User: The target is an MPN domain-containing protein from Lactobacillaceae, possibly just one domain of it. What is the site like for this 85-residue minibinder?

Target: MMSNITVTNSGFQLRDVSVEFKAKSAVEVGNYLKHQIGRQLQERLIVMSLNSQLDVIASDTIAIGQISSIVVSPREVFQIALLNNASSIILAHNHPSGHLIPSQEDIALTQKLREVGQLLQVPVTDHFIVSTDDYYSFAENQFK

Starting binder: DPAPGETQEEYVQRLARNGKLVLLIYLTDPEARASPELERLARRLAAAISARDAAAIKRYTRQMADRMRPYLGDFYDYVDRGLNQ

Here is the predicted structure of the unmutated complex.
Amino acid sequence: MMSNITVTNSGFQLRDVSVEFKAKSAVEVGNYLKHQIGRQLQERLIVMSLNSQLDVIASDTIAIGQISSIVVSPREVFQIALLNNASSIILAHNHPSGHLIPSQEDIALTQKLREVGQLLQVPVTDHFIVSTDDYYSFAENQFK
Amino acid sequence: DPAPGETQEEYVQRLARNGKLVLLIYLTDPEARASPELERLARRLAAAISARDAAAIKRYTRQMADRMRPYLGDFYDYVDRGLNQ
């Protein structure tokens, strides 16, 4: 269930969501994401909404294209989370090159969204970078 | 007040979502962020949400929404309806 959220004159409306994936570990989330976006030819940034049990209940595409050349709106990210009634979120994107080391832009985006999420009480629990063969988790590598 | 058939827990959750929406717009609008009055209200609203204090959430959401009306636009009507159900 991937969609862009548009806020209109008719107001803010909750989405019907259900558990898409019961995540138990970074390995399981990483493998799930490799299947979902690992083969994409362009970078795709997605937000996964989590319930209070940390199950993934929705996945939404925020942007297509290199993070260094796009503007990611914290308002748009967290409006999606609120529409999904999320307790927390996970960020994910793919690197078509296969290089999994986060760029400085990846790190800066993650830090910005974590700051907003902490204040909003919808924390960003992790950021995954994936390719066809592997994944990188910020949490596993102690980037916070 | 809770809507017909709405549990207290559901009511608190609805109020918290409305409050988080107002907080999000505050957090992402540079003019709103510059207001010391809104900063104080935002801290109080955030604390009320953490405490699951329905009356405080409703009170501070309304106070913020009223002061943020120029930034909220049509969202003001949505927030106002959510507080008055």
């Amino acid at each position: 269930m991937m969609s862009n959220i548009t806020v209109t004159n008719s107001g803010f409306q909750l989405r019907d969501v259900s558990v898409e994936f019961k995540a138990k570990s970074a390995v399981e989330v990483g493998n799930y994401l490799k299947h979902q976006i690992g083969r994409q030819l362009q970078e795709r940034l997605i937000v996964m909404s989590l319930n209070s049990q940390l199950d993934v209940i929705a996945s939404d595409t925020i942007a297509i294209g290199q993070i260094s050349s796009i503007v990611v709106s914290p308002r748009e990210v967290f409006q999606i989370a609120l529409l999904n009634n999320a307790s927390s979120i996970i960020l994910a994107h793919n690197h078509p090159s296969g290089h999994l080391i986060p760029s400085q832009e990846d790190i800066a985006l993650t830090q910005k969204l974590r700051e907003v999420g902490q204040l909003l009480q919808v924390p960003v629990t992790d950021h995954f970078i994936v390719s066809t063969d592997d994944y990188y988790s910020f949490a596993e590598n102690q980037f916070k | 007040d809770p809507a017909p058939g709405e549990t207290q827990e559901e009511y608190v959750q609805r109020l918290a979502r409305n409050g988080k929406l107002v907080l999000l717009i505050y957090l992402t609008d540079p003019e709103a962020r510059a207001s010391p009055e809104l900063e104080r209200l935002a801290r109080r609203l955030a604390a009320a949400i953490s405490a699951r204090d329905a009356a405080a959430i409703k009170r501070y959401t309304r106070q913020m929404a009223d002061r943020m009306r120029p930034y909220l636009g049509d969202f003001y009507d949505y927030v106002d309806r959510g507080l008055n159900q």

Expert: The target's helices present hydrophobic Phe78, Leu82, Leu119 and Leu120 alongside polar Arg75 and Gln79, while its loops contribute Phe12, Leu14 and Gln121. The structures are computed, so every effect on binding is a prediction rather than a measurement.

User: Call the best design so far the template. What does Arg17Gln do in the binder's first helix?

Expert: The modelled interface holds level, so the start remains the template. Arginine rests against target Leu14, whereas glutamine hydrogen-bonds to the target's Leu82 backbone, and binder Gln13 bonds to target Asn85. The gains may offset the loss.

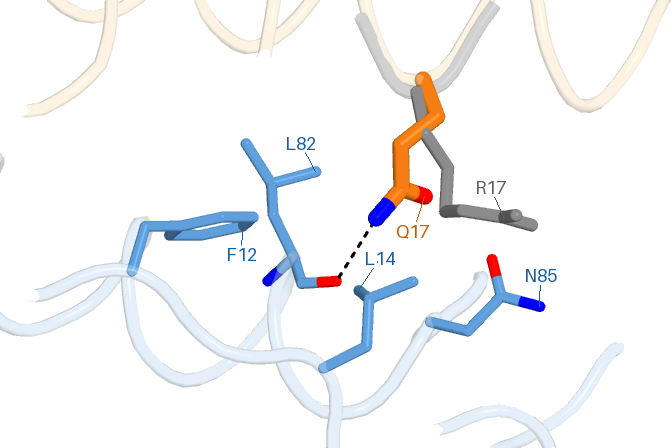
Arg17Gln, with the old side chain gray, the new one orange, and target Phe12, Leu14, Leu82 and Asn85 blue. Throughout, dashed lines are the polar contacts of just the one model drawn; the text goes by what most predictions agree on, which may be fewer bonds.

User: What about Ser50Leu, in the third helix?

Expert: The modelled interface improves, and Leu50 enters the template. Serine's hydrogen bond to target Gln121 gives way to a glancing contact, which hardly explains the gain. Elsewhere, binder Arg17 reaches target Leu82, and binder Tyr78 trades target Gly11 for Leu83.

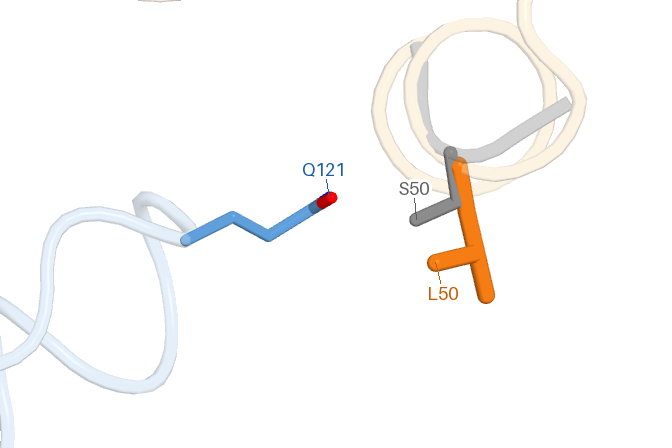
Ser50Leu beside target Gln121.

User: And Ile25Tyr, in the first helix?

Expert: This change improves the modelled interface and is carried forward. Isoleucine meets only target Arg75. Tyrosine keeps that contact, reaches target Phe12 and hydrogen-bonds to Gln79. A ring with a polar tip seems suited to this mixed surface.

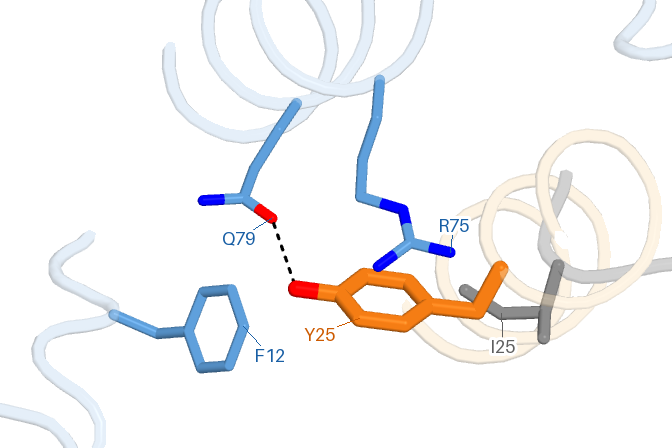
Ile25Tyr with target Phe12, Arg75 and Gln79.

User: How does Asp29Trp fare, in the loop after that helix?

Expert: The modelled interface is much the same, so Asp29 stays. Tryptophan lies against target Arg75, which aspartate only grazes, but the added contact brings no evident benefit.

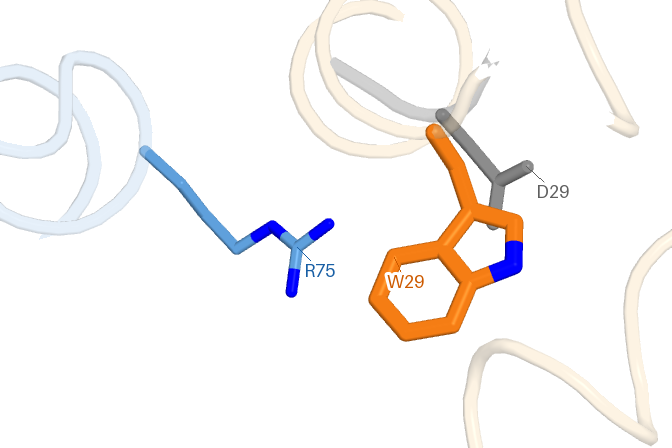
Asp29Trp beside target Arg75.

User: What happens with Arg17Val?

Expert: Little changes in the modelled interface, and the template keeps arginine. Valine retains the contacts with target Leu14 and Leu82 but loses a hydrogen bond to Asn85. Binder Gln13 picks up a bond to that residue, perhaps compensating.

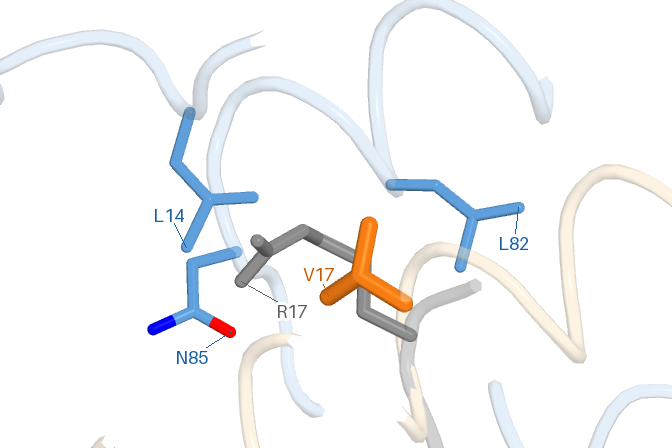
Arg17Val with target Leu14, Leu82 and Asn85.

User: And Leu21Arg, in the first helix?

Expert: The modelled interface deteriorates, so Leu21 stays. Leucine sits against target Gln79 and Leu82, while arginine meets Phe12 and Leu82. The binder shifts, separating its Arg17 from target Leu82 and its Phe75 from target Phe12. A charge may be hard to accommodate among these hydrophobic groups.

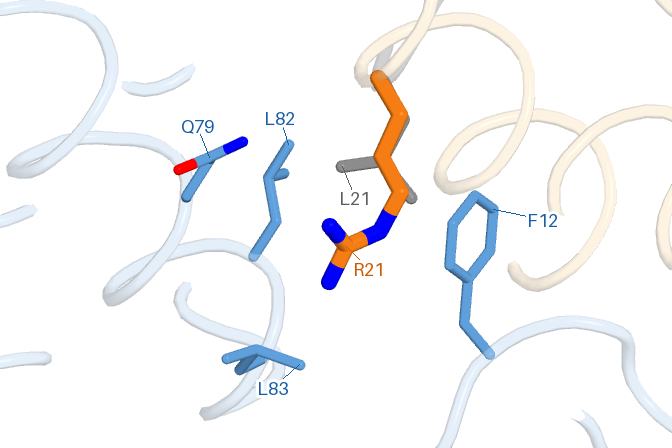
Leu21Arg with target Phe12, Gln79, Leu82 and Leu83.

User: What does Leu24Val do, one turn along?

Expert: The modelled interface deteriorates sharply, and leucine is retained. It spans target Arg75, Phe78, Gln79 and Leu120, whereas valine loses Phe78 and Gln79. Valine is probably too short to fill this space, and it is generally less favorable in helices.

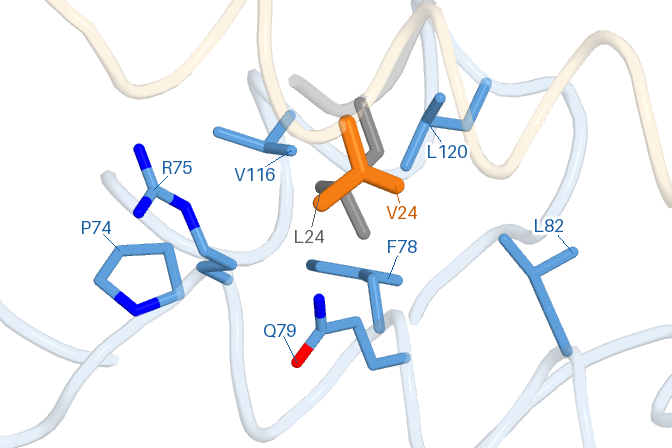
Leu24Val amid target residues including Arg75, Phe78, Gln79 and Leu120.

User: How about Leu21Trp?

Expert: This step leaves the modelled interface about level and the template unchanged. Tryptophan keeps target Gln79 and Leu82 and adds Ile5, Phe12 and Leu83, but binder Arg17 loses target Leu82 and Asn85. Position 21 appears to accept hydrophobic bulk more readily than a positive charge.

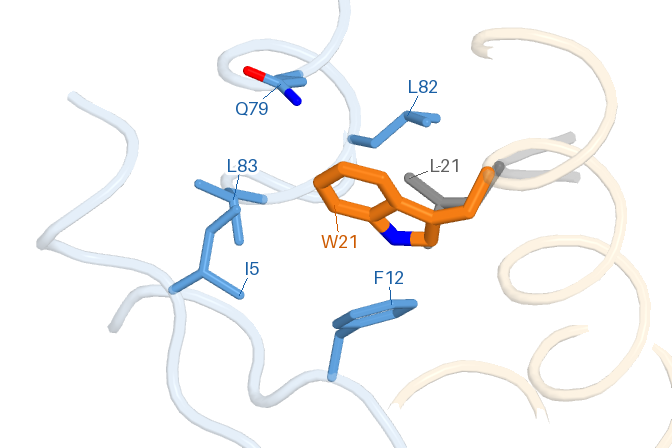
Leu21Trp with target Ile5, Phe12, Gln79, Leu82 and Leu83.

User: And Phe75Met, in the binder's fifth helix?

Expert: Here the modelled interface improves, and Met75 joins the template. Methionine preserves the contact with target Phe12 and adds Gln79. Binder Tyr25, Asp74 and Tyr78 also settle against target Gln79, Phe12 and Gln13, respectively. A flexible chain may let these surfaces fit more closely than a rigid ring does.

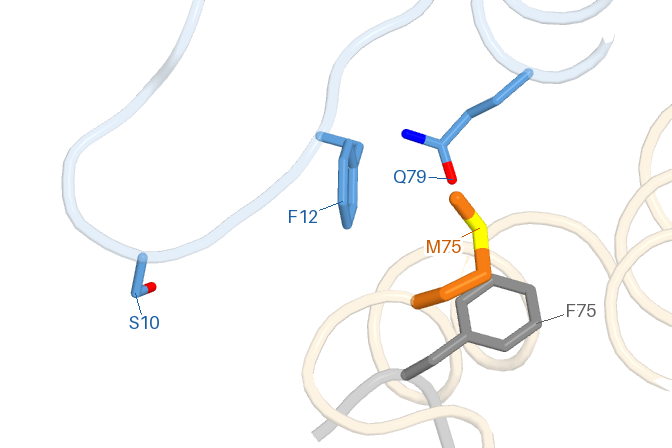
Phe75Met with target Ser10, Phe12 and Gln79.

User: What comes of Lys20Leu, in the first helix?

Expert: The modelled interface deteriorates greatly, so Lys20 stays. Both side chains contact target Leu82 and Leu120, but leucine cannot make lysine's hydrogen bond to the Gln121 backbone. The backbones of binder Tyr25 and Ala46 also lose their bonds to target Arg75 and Gln121. Lysine's amino group likely helps anchor the helix.

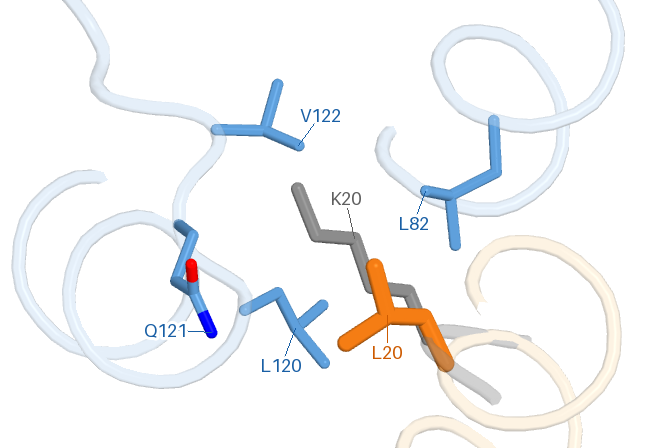
Lys20Leu with target Leu82, Leu120, Gln121 and Val122.

User: What if Leu50Ser restores the starting residue?

Expert: There is no appreciable change in the modelled interface, and Leu50 remains. Leucine, which now lies against target Gln121, gives way to a serine that hydrogen-bonds to it. Leucine's earlier advantage does not show in this template, and the contacts do not say why.

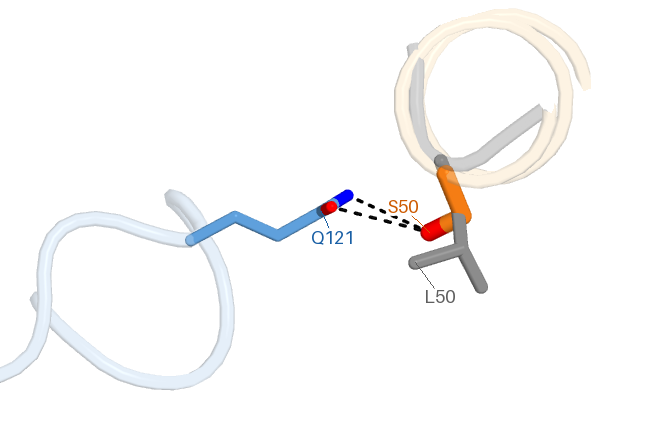
Leu50Ser beside target Gln121.

User: And Tyr78Phe, in the binder's fifth helix?

Expert: The modelled interface holds steady, so tyrosine stays. Phenylalanine keeps the contacts with target Phe12, Gln13 and Leu83 and adds Leu14, suggesting that the hydroxyl is dispensable here.

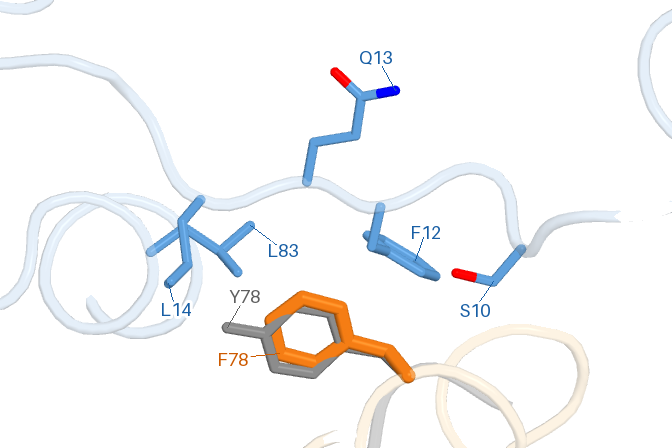
Tyr78Phe with target Ser10, Phe12, Gln13, Leu14 and Leu83.

User: How does Leu23Met fare, in the first helix?

Expert: It makes little difference to the modelled interface and is not carried forward. The longer methionine rests on target Leu120, which leucine only brushes. Binder Lys20 and Leu24 already contact that residue, so more coverage may add little.

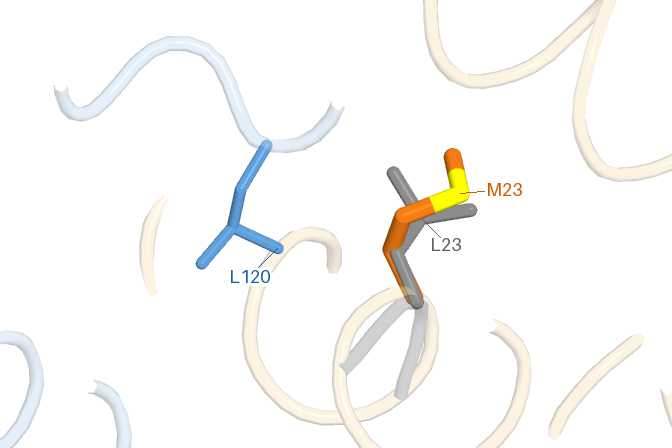
Leu23Met beside target Leu120.

User: What about Leu50Asp?

Expert: The modelled interface is roughly unchanged, and the template keeps leucine. Aspartate makes only faint contact with target Gln121, and binder Ala46 loses its backbone bond to that residue. Binder Lys20 gains a bond to the target's Leu120 backbone, possibly balancing the loss.

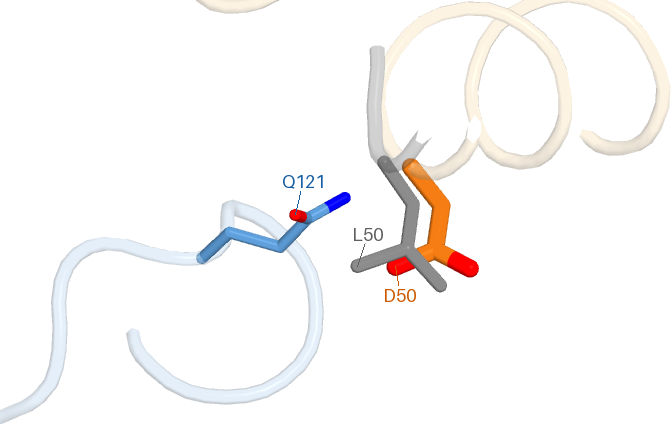
Leu50Asp beside target Gln121.

User: And Thr28Trp, at the end of the first helix?

Expert: With this change the modelled interface deteriorates, so Thr28 stays. Threonine nestles against target Arg75 and hydrogen-bonds to it. Tryptophan instead meets target Pro74, Lys112 and Val116, and binder Tyr25 loses its backbone bond to Arg75. The new contacts apparently cannot replace those polar links.

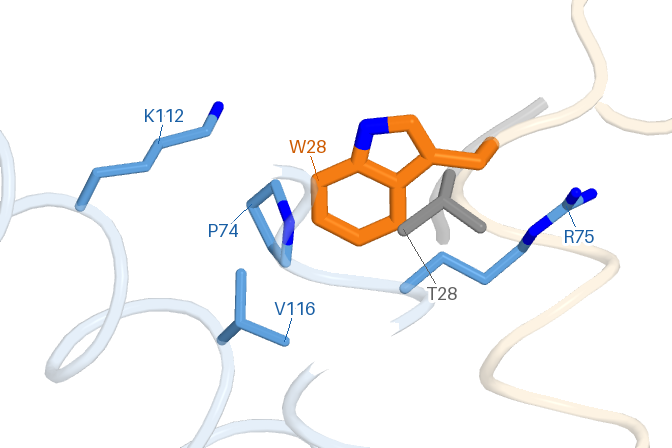
Thr28Trp with target Pro74, Arg75, Lys112 and Val116.

User: What does Lys20Ile do?

Expert: The modelled interface deteriorates severely, and lysine is kept. The variant cannot be placed reliably on the target, so its contacts are unknown. Like leucine, isoleucine lacks the amino group that bonds to the target's Gln121 backbone, a plausible shared cause.

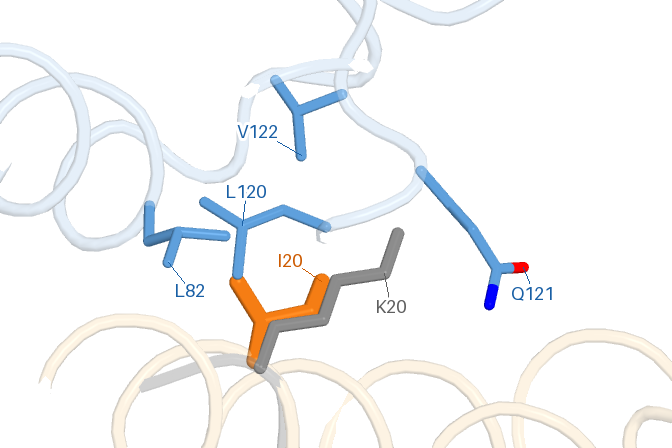
Lys20Ile laid onto the template's pose, with target Leu82, Leu120, Gln121 and Val122.

User: Which design comes out best overall?

Expert: The template carrying Ser50Leu + Ile25Tyr + Phe75Met. Its modelled interface improves greatly on the start and is predicted with confidence.

Best design: DPAPGETQEEYVQRLARNGKLVLLYYLTDPEARASPELERLARRLAAAILARDAAAIKRYTRQMADRMRPYLGDMYDYVDRGLNQ

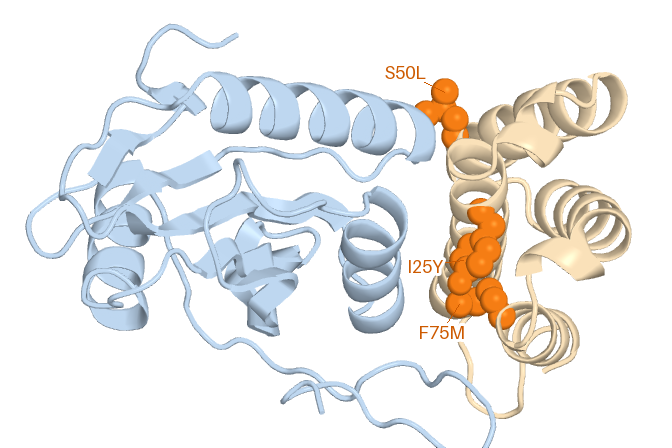
The whole complex, with the target pale blue, the binder pale orange, and binder Tyr25, Leu50 and Met75 as orange spheres.

User: What does this target want from a binder?

Expert: The predictions favor a first helix that combines hydrophobic packing with well-placed hydrogen bonds. The clearest preferences are for binder Lys20, which crosses target Leu82 and Leu120 and bonds to the Gln121 backbone, and binder Leu24, which reaches target Phe78 and Gln79. Around them, the predictions favor a hydrophobic residue at 21, tyrosine at 25 bonding to target Gln79, and small, polar threonine at 28 bonding to target Arg75.

In the fifth helix, flexible methionine is favored at 75 against target Phe12 and Gln79, while either tyrosine or phenylalanine serves at 78. Binder positions 17, 23 and 29 tolerate the changes tried, as does 50 in the best design. The changes to avoid, judging by predicted binding, are a purely hydrophobic side chain at 20, a shorter one at 24, arginine at 21 and a bulky ring at 28.